The starting design was an antibody Fv directed at a DUF2769 domain-containing protein from a Candidatus Bathyarchaeota archaeon. Nothing here was measured in a lab: the structures and every effect on binding are computed predictions.

Target: MGNKVPDSEENANRCLCPTCPTYKKSQLSGTLFCGRGKAQQKPIQTGCLCPNCPVWKQYSLDSMYYCAMGKSEEL

Starting design: VH: QVQLQESGPGLVAPSQSLSITCTVSGFEEIGNWDNWVRQPPGKGLEWLGMIAEDGTVRYNSALKSRLSISKDNSKSQVFLKMNSLHTDDTARYYCARMYYDYMEYWGQGTTLTVSS VL: DIVLTQSPASLSASVGETVTITCRASGNIHEQVAWYQQKQGKSPQLLVYYNNNFEDGVPSRFSGSGSGTQYSLKINSLQPDDFGSYYCQHLYKAPLTFGGGTKLEIK

The two are predicted to dock like this:
């Protein structure tokens, strides 16, 4: 089980997902998938910025592609 | 263009310590993890560990007690230190830099021989 | 730690043949697999990231596939330039372990 990421606007505002290649190529909407769950659109995984994200670091996350995998705490 | 070059002592006696430097040149727009990987002669690749721009490290579980990875961002250098060397530590040592979540850029490696 | 078991350990094939190299993970790696080619005396080169994304310049005769714990790299219509060693690696969570390698010899 991964660490919990609180679903807060502070965390969402720090999320790097909107700038990552998977997000752009897949035309995803939303942010903070590590705390909110899977994207509504199916991701086409082509690169991930999670290990460089301040939220990832603050909450000591250990995985990637949360847009496809869902909440960190459920993994 | 990102380029990596390893430099090290070449030959070291058993029970001594290894120190290898990876010098990185070129630009990346995103923060990067730098990895250490070794390959004994005629054998496969073994991941040793990695370090992020902010100094966060992750280590190979089996070697963690003997490894230290650090960096000096002002010199664009990443360091691998390994204590209590054995002849089994003889290998070619590579550094590799991630682009996003994959190991895109590799140095040419430097050979360490551990021998009496 | 997740262990990757790569097979075969070595393999000889003729130019024009199709070969498949497999990589089995001890736990689910969620398609977070990379494949590397290493020519004798050279550094590894990334071919494939995230299961089926190819680096620029990789010929279309290479294909990556798999899910869960089972992954493969397939090379159709083998060419002389394809000989060397191949490694899988998972990037799901540290330690980011490699498979044992497959030496591909072309005759």
């Amino acid at each position: 089980m991964g660490n919990k990421v609180p679903d807060s606007e502070e965390n969402a505002n720090r999320c790097l997902c909107p700038t990552c290649p998977t997000y752009k190529k897949s035309q995803l909407s939303g942010t903070l998938f590590c705390g909110r769950g899977k994207a509504q659109q199916k991701p086409i995984q082509t690169g991930c910025l999670c290990p460089n994200c301040p939220v990832w670091k603050q909450y000591s996350l250990d995985s990637m592609y949360y847009c496809a995998m869902g909440k960190s705490e459920e993994l | 263009q990102v380029q990596l070059q390893e430099s090290g002592p070449g030959l070291v006696a058993p029970s001594q310590s290894l120190s290898i430097t990876c010098t990185v040149s070129g630009f990346e727009e995103i923060g990067n993890w730098d990895n250490w990987v070794r390959q004994p002669p005629g054998k496969g690749l073994e991941w040793l560990g990695m370090i992020a721009e902010d100094g966060t490290v992750r280590y190979n579980s089996a070697l963690k007690s003997r490894l230290s990875i650090s960096k000096d961002n002002s010199k664009s250098q990443v360091f691998l230190k390994m204590n209590s060397l054995h002849t089994d530590d003889t290998a070619r040592y590579y550094c590799a830099r991630m682009y996003y979540d994959y190991m895109e850029y590799w140095g040419q490696g430097t050979t360490l021989t551990v021998s009496s | 730690d997740i262990v990757l078991t790569q097979s075969p350990a070595s393999l000889s094939a003729s130019v024009g043949e199709t070969v498949t190299i497999t990589c089995r993970a001890s736990g689910n790696i969620h398609e977070q697999v990379a494949w590397y080619q290493q020519k004798q005396g050279k550094s590894p080169q990334l071919l494939v990231y995230y299961n089926n994304n190819f680096e620029d310049g990789v010929p279309s005769r290479f294909s990556g596939s798999g899910s869960g714990t089972q992954y493969s790299l397939k090379i159709n219509s083998l060419q002389p330039d394809d000989f060397g060693s191949y490694y899988c690696q998972h990037l799901y969570k540290a330690p980011l372990t490699f498979g044992g390698g497959t030496k591909l010899e072309i005759k």

Numbering runs sequentially along each chain, without an antibody scheme. In the heavy chain, G31 and W33 of CDR-H1 met target P51, N52 and W56, while D54 of CDR-H2 formed a salt bridge with target K57. CDR-H3 laid heavy Y100 against target P21, G47 and L49, and heavy D101 against target C48, M64 and Y65. The light chain covered target Q45, T46, D62, Y65 and M69.

## Design 1

The mutations were heavy G31->H + heavy D101->I + light Y50->R. Heavy G31 had hydrogen-bonded to target N52, heavy D101 to target C48 and Y65, and light Y50 to target Q45. The predicted verdict was greatly reduced binding, so the starting design stayed. No reliable pose emerged. Losing several polar contacts at once is a plausible cause, but no single mutation can be blamed.

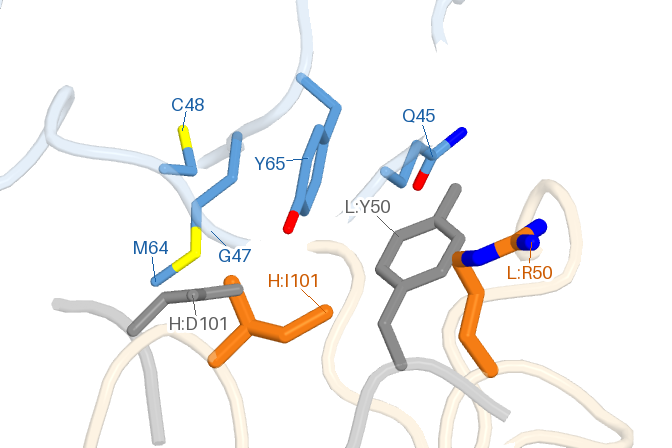
Heavy D101->I and light Y50->R, with old side chains in gray, new ones in orange, and target Q45, C48, M64 and Y65 in blue. In every panel, a dashed line is a polar contact in that particular model; some don't hold up in repeat predictions, and the text doesn't count them.

## Design 2

Light N53->R + light Y92->V replaced an asparagine bonded to the backbone of target Q45 and a tyrosine resting on target M69. Predicted affinity was lower than for the best design so far. The new side chains could not be placed with confidence. Arginine may be too long for that hydrogen bond, and valine too short to cover the methionine.

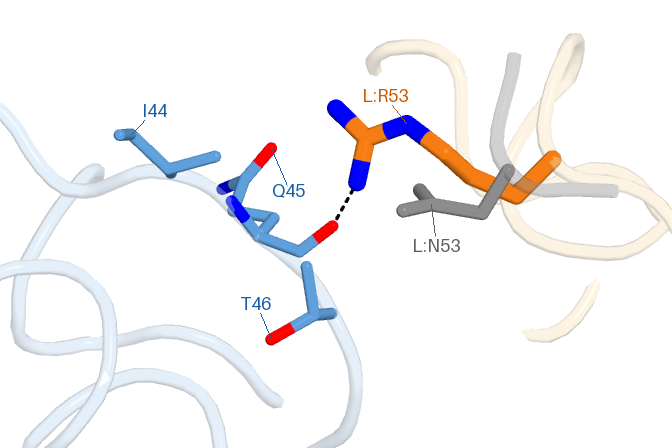
Light N53->R beside target I44, Q45 and T46.

## Design 3

In heavy N32->P + light Y92->E, the old asparagine had only grazed target N52, and the tyrosine had lain against target M69. By the model's reckoning, this was a much weaker binder than the starting design, with no dependable pose. Proline could have distorted CDR-H1, and a carboxylate is a poor partner for methionine.

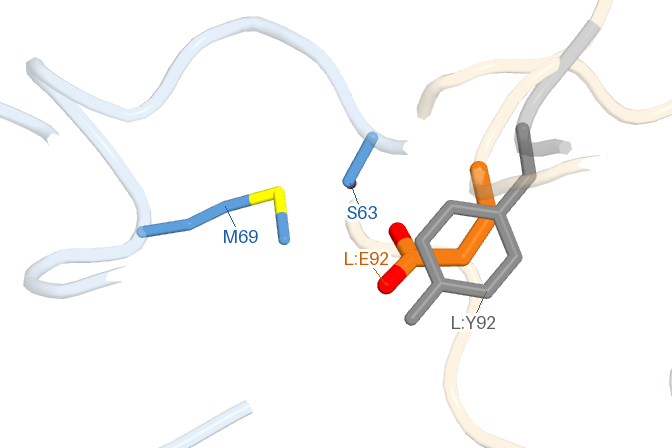
Light Y92->E with target S63 and M69.

## Design 4

The binder was changed by heavy G31->S + light H30->V + light K93->R, at positions touching target N52, M69 and D62 respectively. What followed in the prediction was impaired binding. The placement was uncertain, so contacts do not explain the loss.

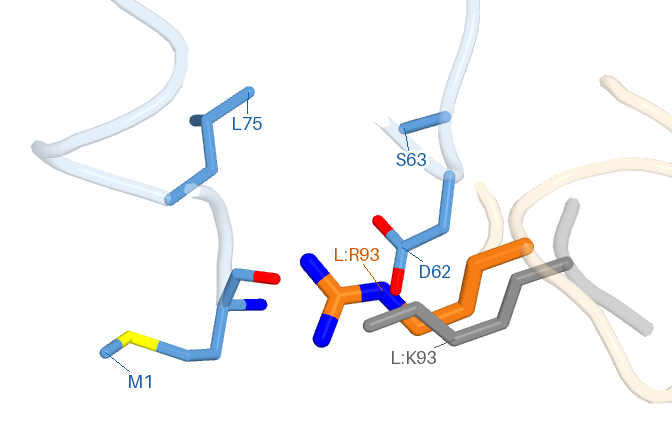
Light K93->R near target D62, S63 and L75.

## Design 5

Next came heavy D101->T + light Q32->H + light Y49->W. The aspartate had bonded to target C48 and Y65, the glutamine had leaned on target Y65, and the framework tyrosine on target T46. The computed verdict was sharply reduced binding relative to the start. Without a trustworthy pose, lost hydrogen bonds and crowding by tryptophan remain guesses.

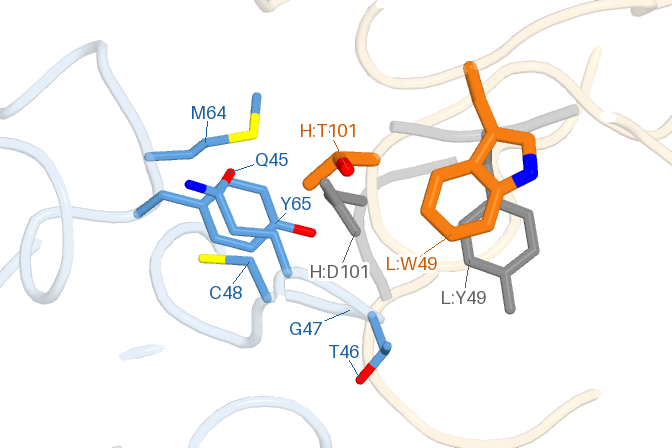
Heavy D101->T and light Y49->W with target T46, C48, M64 and Y65.

## Design 6

Heavy G31->I + heavy W33->S + heavy D101->N altered the hydrogen-bond partners of target N52, P51, C48 and Y65. The tryptophan had also covered target P51 and W56. Modelled affinity came out lower than for the best design so far, and the docking was unresolved. Serine may have left too little nonpolar surface against the proline.

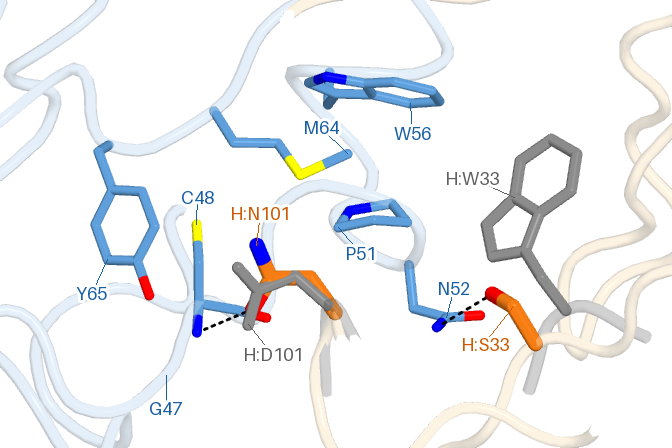
Heavy D101->N and heavy W33->S with target C48, P51, W56 and Y65.

## Design 7

Heavy D101->N + light Q32->L + light Y92->A changed two neighbours of target Y65 and the ring lying on target M69. The model rated this a weaker binder than the starting design. It gave no firm pose to separate the effect of the lost charge from those of the light-chain mutations.

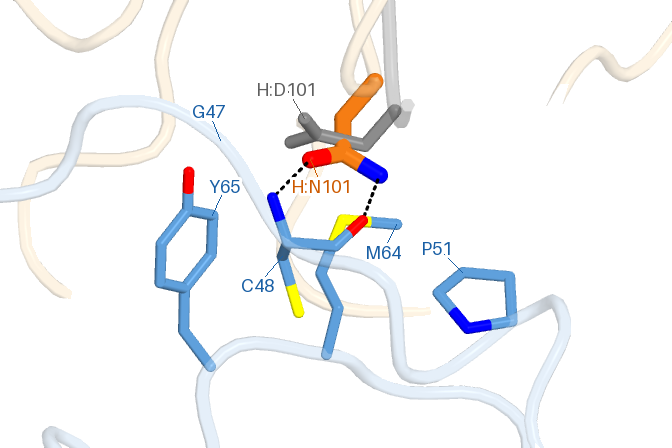
Heavy D101->N among target C48, P51, M64 and Y65.

## Design 8

The mutations were heavy R58->S + light Y92->N. The arginine had brushed target W56 and L61, and the tyrosine had contacted target M69. A severe impairment of predicted binding followed, again without a credible pose. Every replacement of light Y92 so far had accompanied a loss, suggesting that its ring mattered, though it was never mutated alone.

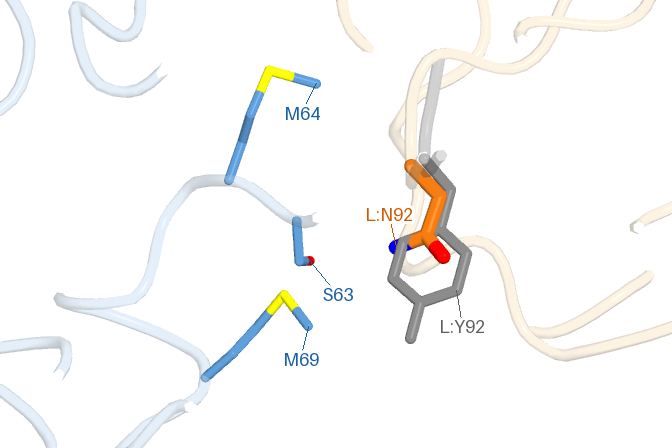
Light Y92->N beside target S63, M64 and M69.

## Design 9

Light Q32->L + light Y92->A repeated design 7's changes at target Y65 and M69 while leaving heavy D101 intact. The predicted verdict was reduced binding, and the starting design remained the best so far. The geometry was uncertain, but this pair was evidently enough for a loss without heavy D101->N.

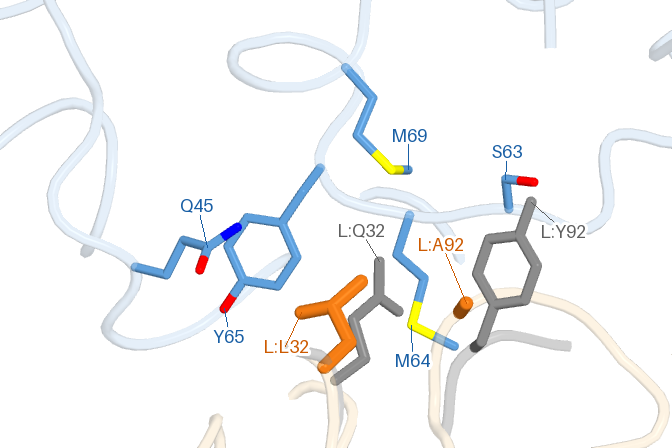
Light Q32->L and light Y92->A with target S63, Y65 and M69.

## Design 10

In heavy Y102->S + light H30->I + light N53->Q, the tyrosine had skimmed target T46 and G47, the histidine had rested on target M69, and the asparagine had bonded to target Q45. Expected affinity was far lower than for the start. No convincing complex was available to explain it, although the tyrosine might have helped shape CDR-H3.

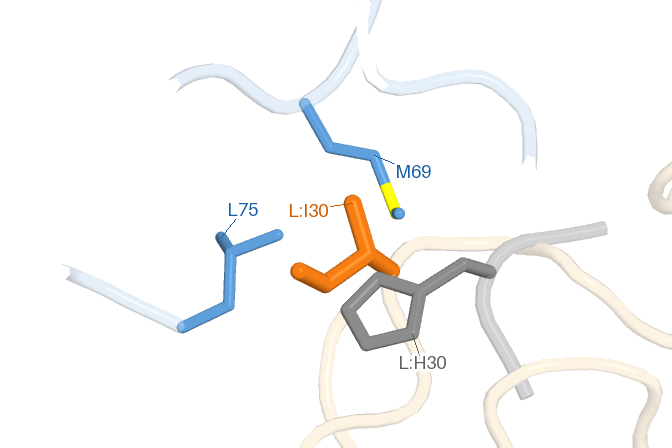
Light H30->I near target M69 and L75.

## Design 11

This design combined heavy E53->N + light Q32->L + light A94->V. Of the old residues, only light Q32 had a steady contact, with target Y65. By the model's reckoning it was a stronger binder than the start, and all three mutations were carried forward.

Light L32 still lay on target Y65, light V94 gained a backbone-to-backbone hydrogen bond with target D62, and heavy N53 made no lasting contact. Elsewhere, heavy W33, T56 and R58 picked up target N52, K57 and W56 respectively, while heavy D101 let go of target M64 and Y65. The branched valine may have steadied CDR-L3 for backbone pairing, though the credit cannot be divided. Since light Q32->L was acceptable here, light Y92->A became the likelier culprit in design 9.

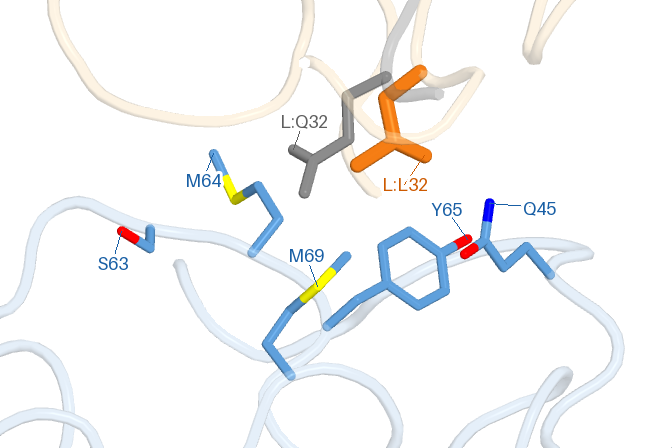
Light Q32->L with target Q45, M64, Y65 and M69.

## Design 12

Heavy N32->F + light L91->T changed residues in marginal contact with target N52 and M64 respectively. The computed consequence was impaired binding relative to design 11. The phenylalanine found no steady partner, and the threonine stayed marginal. Heavy W33 lost its bond to target N52, heavy D101 shifted from target C48 toward Y65, and light Y50 from target Q45 toward G47. The bulky ring may have disturbed CDR-H1 while adding nothing itself.

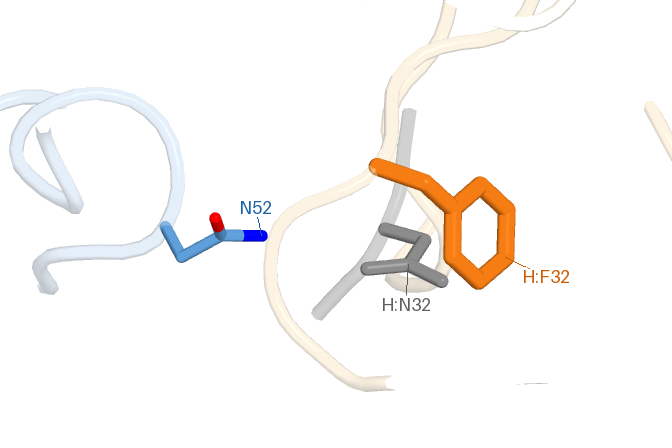
Heavy N32->F beside target N52.

## Design 13

With heavy G31->T + heavy N32->H + heavy D101->V, the first two positions had grazed target N52 and the third had sat against target C48. The modelled verdict was greatly reduced binding, so design 11 stayed.

Heavy T31 pressed on target N52, heavy H32 remained peripheral, and heavy V101 touched target C48, P51 and M64. Heavy W33 again lost its bond to target N52. The added packing does not explain so large a drop, but valine may be ill suited to a spot offering polar partners.

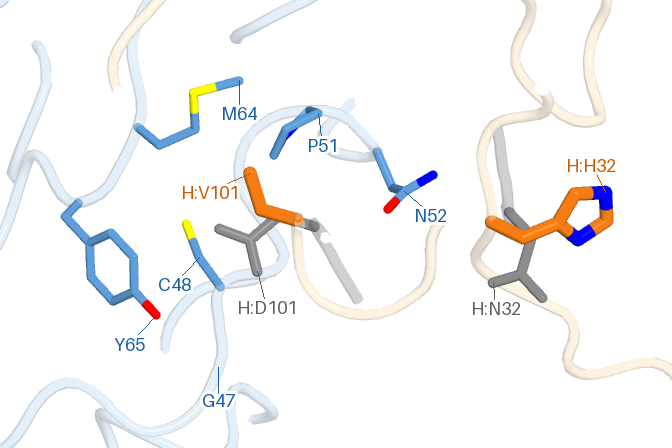
Heavy D101->V and heavy N32->H with target C48, P51, N52 and M64.

## Design 14

Heavy D54->I + heavy G55->D replaced the aspartate salt-bridged to target K57 and a glycine with no stable contact. Predicted affinity was far higher than for design 11, and both mutations were kept in the new best design so far.

Heavy I54 nestled against target N52, C53, P54 and K57, with a backbone hydrogen bond to that lysine. Heavy D55 had no steady partner. Heavy I30 and N32 gained backbone hydrogen bonds to target N52, and heavy I30 reached target L49, while heavy W33 lost its hydrogen bonds and its contact with target W56. Covering the nonpolar cysteine, proline and lysine stem probably outweighed the salt bridge, although heavy D55 may also have reshaped the loop.

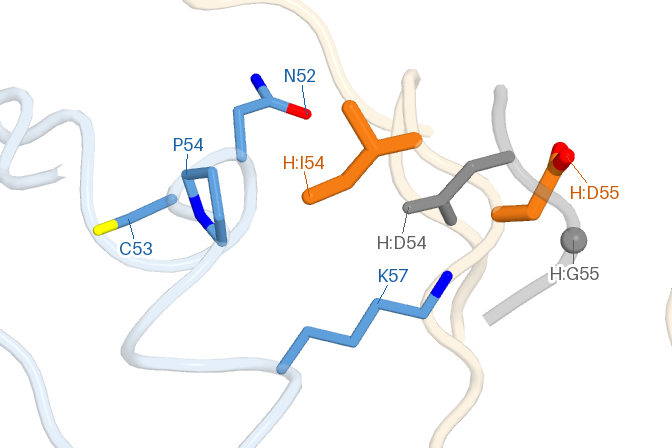
Heavy D54->I and heavy G55->D with target N52, C53, P54 and K57.

## Design 15

The mutations were heavy G31->A + heavy A52->R + heavy R58->N. The glycine had skirted target L49 and N52, the alanine had sat against target N52, and the arginine by now bonded to the backbones of target W56 and L61. The model judged this a much weaker binder than design 14 and gave no reliable pose. Arginine probably overfilled the alanine's space, and asparagine may have been too short to reach those backbone groups.

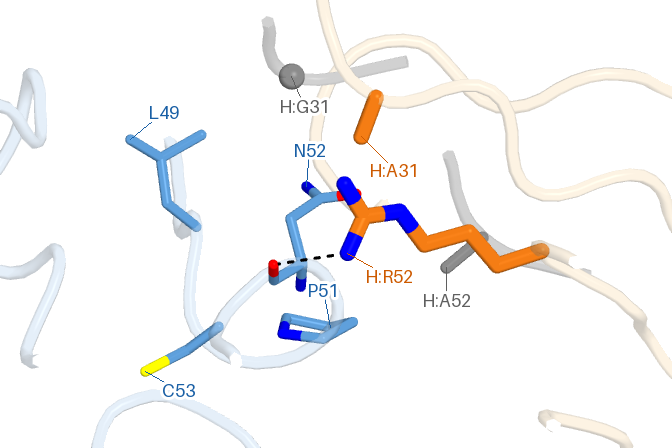
Heavy A52->R and heavy G31->A near target L49, P51, N52 and C53.

## Design 16

Heavy G31->S + heavy W33->I + light H30->Y changed a glycine at the edge of target L49 and N52, a tryptophan on target P51 and a histidine on target M69. There was no net effect on predicted binding relative to design 14, and the mutations were not kept.

Heavy S31 met target N52, heavy I33 still covered target P51, and light Y30 still covered target M69, with other contacts gained and lost nearby. Once heavy W33 supplied only packing, another hydrophobic residue could apparently stand in.

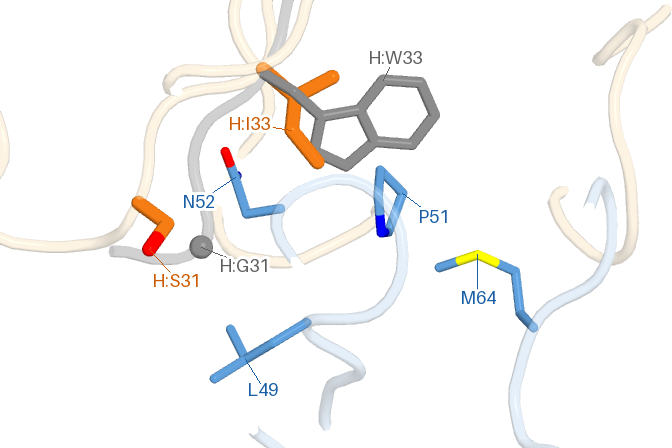
Heavy W33->I and heavy G31->S with target L49, P51 and N52.

## The resulting design

The best overall was design 14, predicted to bind far better than the start. It carried heavy E53->N + heavy D54->I + heavy G55->D + light Q32->L + light A94->V.

Final design: VH: QVQLQESGPGLVAPSQSLSITCTVSGFEEIGNWDNWVRQPPGKGLEWLGMIANIDTVRYNSALKSRLSISKDNSKSQVFLKMNSLHTDDTARYYCARMYYDYMEYWGQGTTLTVSS VL: DIVLTQSPASLSASVGETVTITCRASGNIHELVAWYQQKQGKSPQLLVYYNNNFEDGVPSRFSGSGSGTQYSLKINSLQPDDFGSYYCQHLYKVPLTFGGGTKLEIK

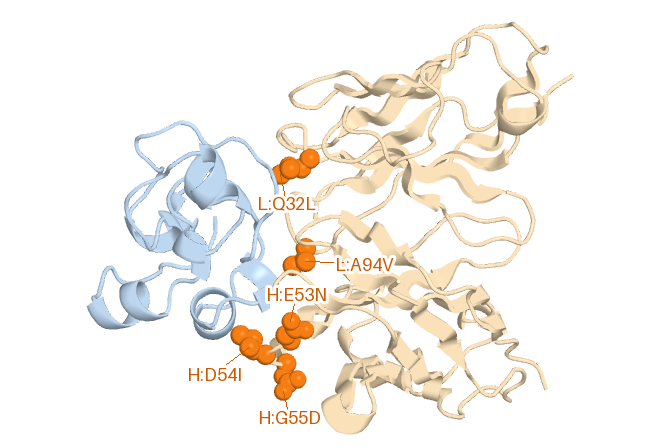
The whole final complex, with the target pale blue, the binder pale orange and side chains that differ from the start as orange spheres.

## What this target wants

In CDR-H2, the predictions favored hydrophobic heavy I54 over target C53, P54 and K57, introduced together with heavy D55. Beside it, small heavy A52 fitted against target N52, and long heavy R58 reached the backbones of target W56 and L61. Backbone hydrogen bonds tied heavy I30, N32 and N53 to target N52, and either tryptophan or isoleucine at heavy 33 covered target P51. In CDR-H3, aromatic heavy Y100, never mutated, covered target P21, G47 and L49, and heavy D101 was again bonded to target Y65 in the final complex.

On the light chain, the predictions favored L32 and Y50 around target Y65, rings at positions 30 and 92 against target M69, and V94 pairing its backbone with target D62.

They argued against replacing heavy D101 or light Y92, and more tentatively against changing heavy N32, shortening heavy R58 or enlarging heavy A52. These mutations always came with others, so each position's share is an inference.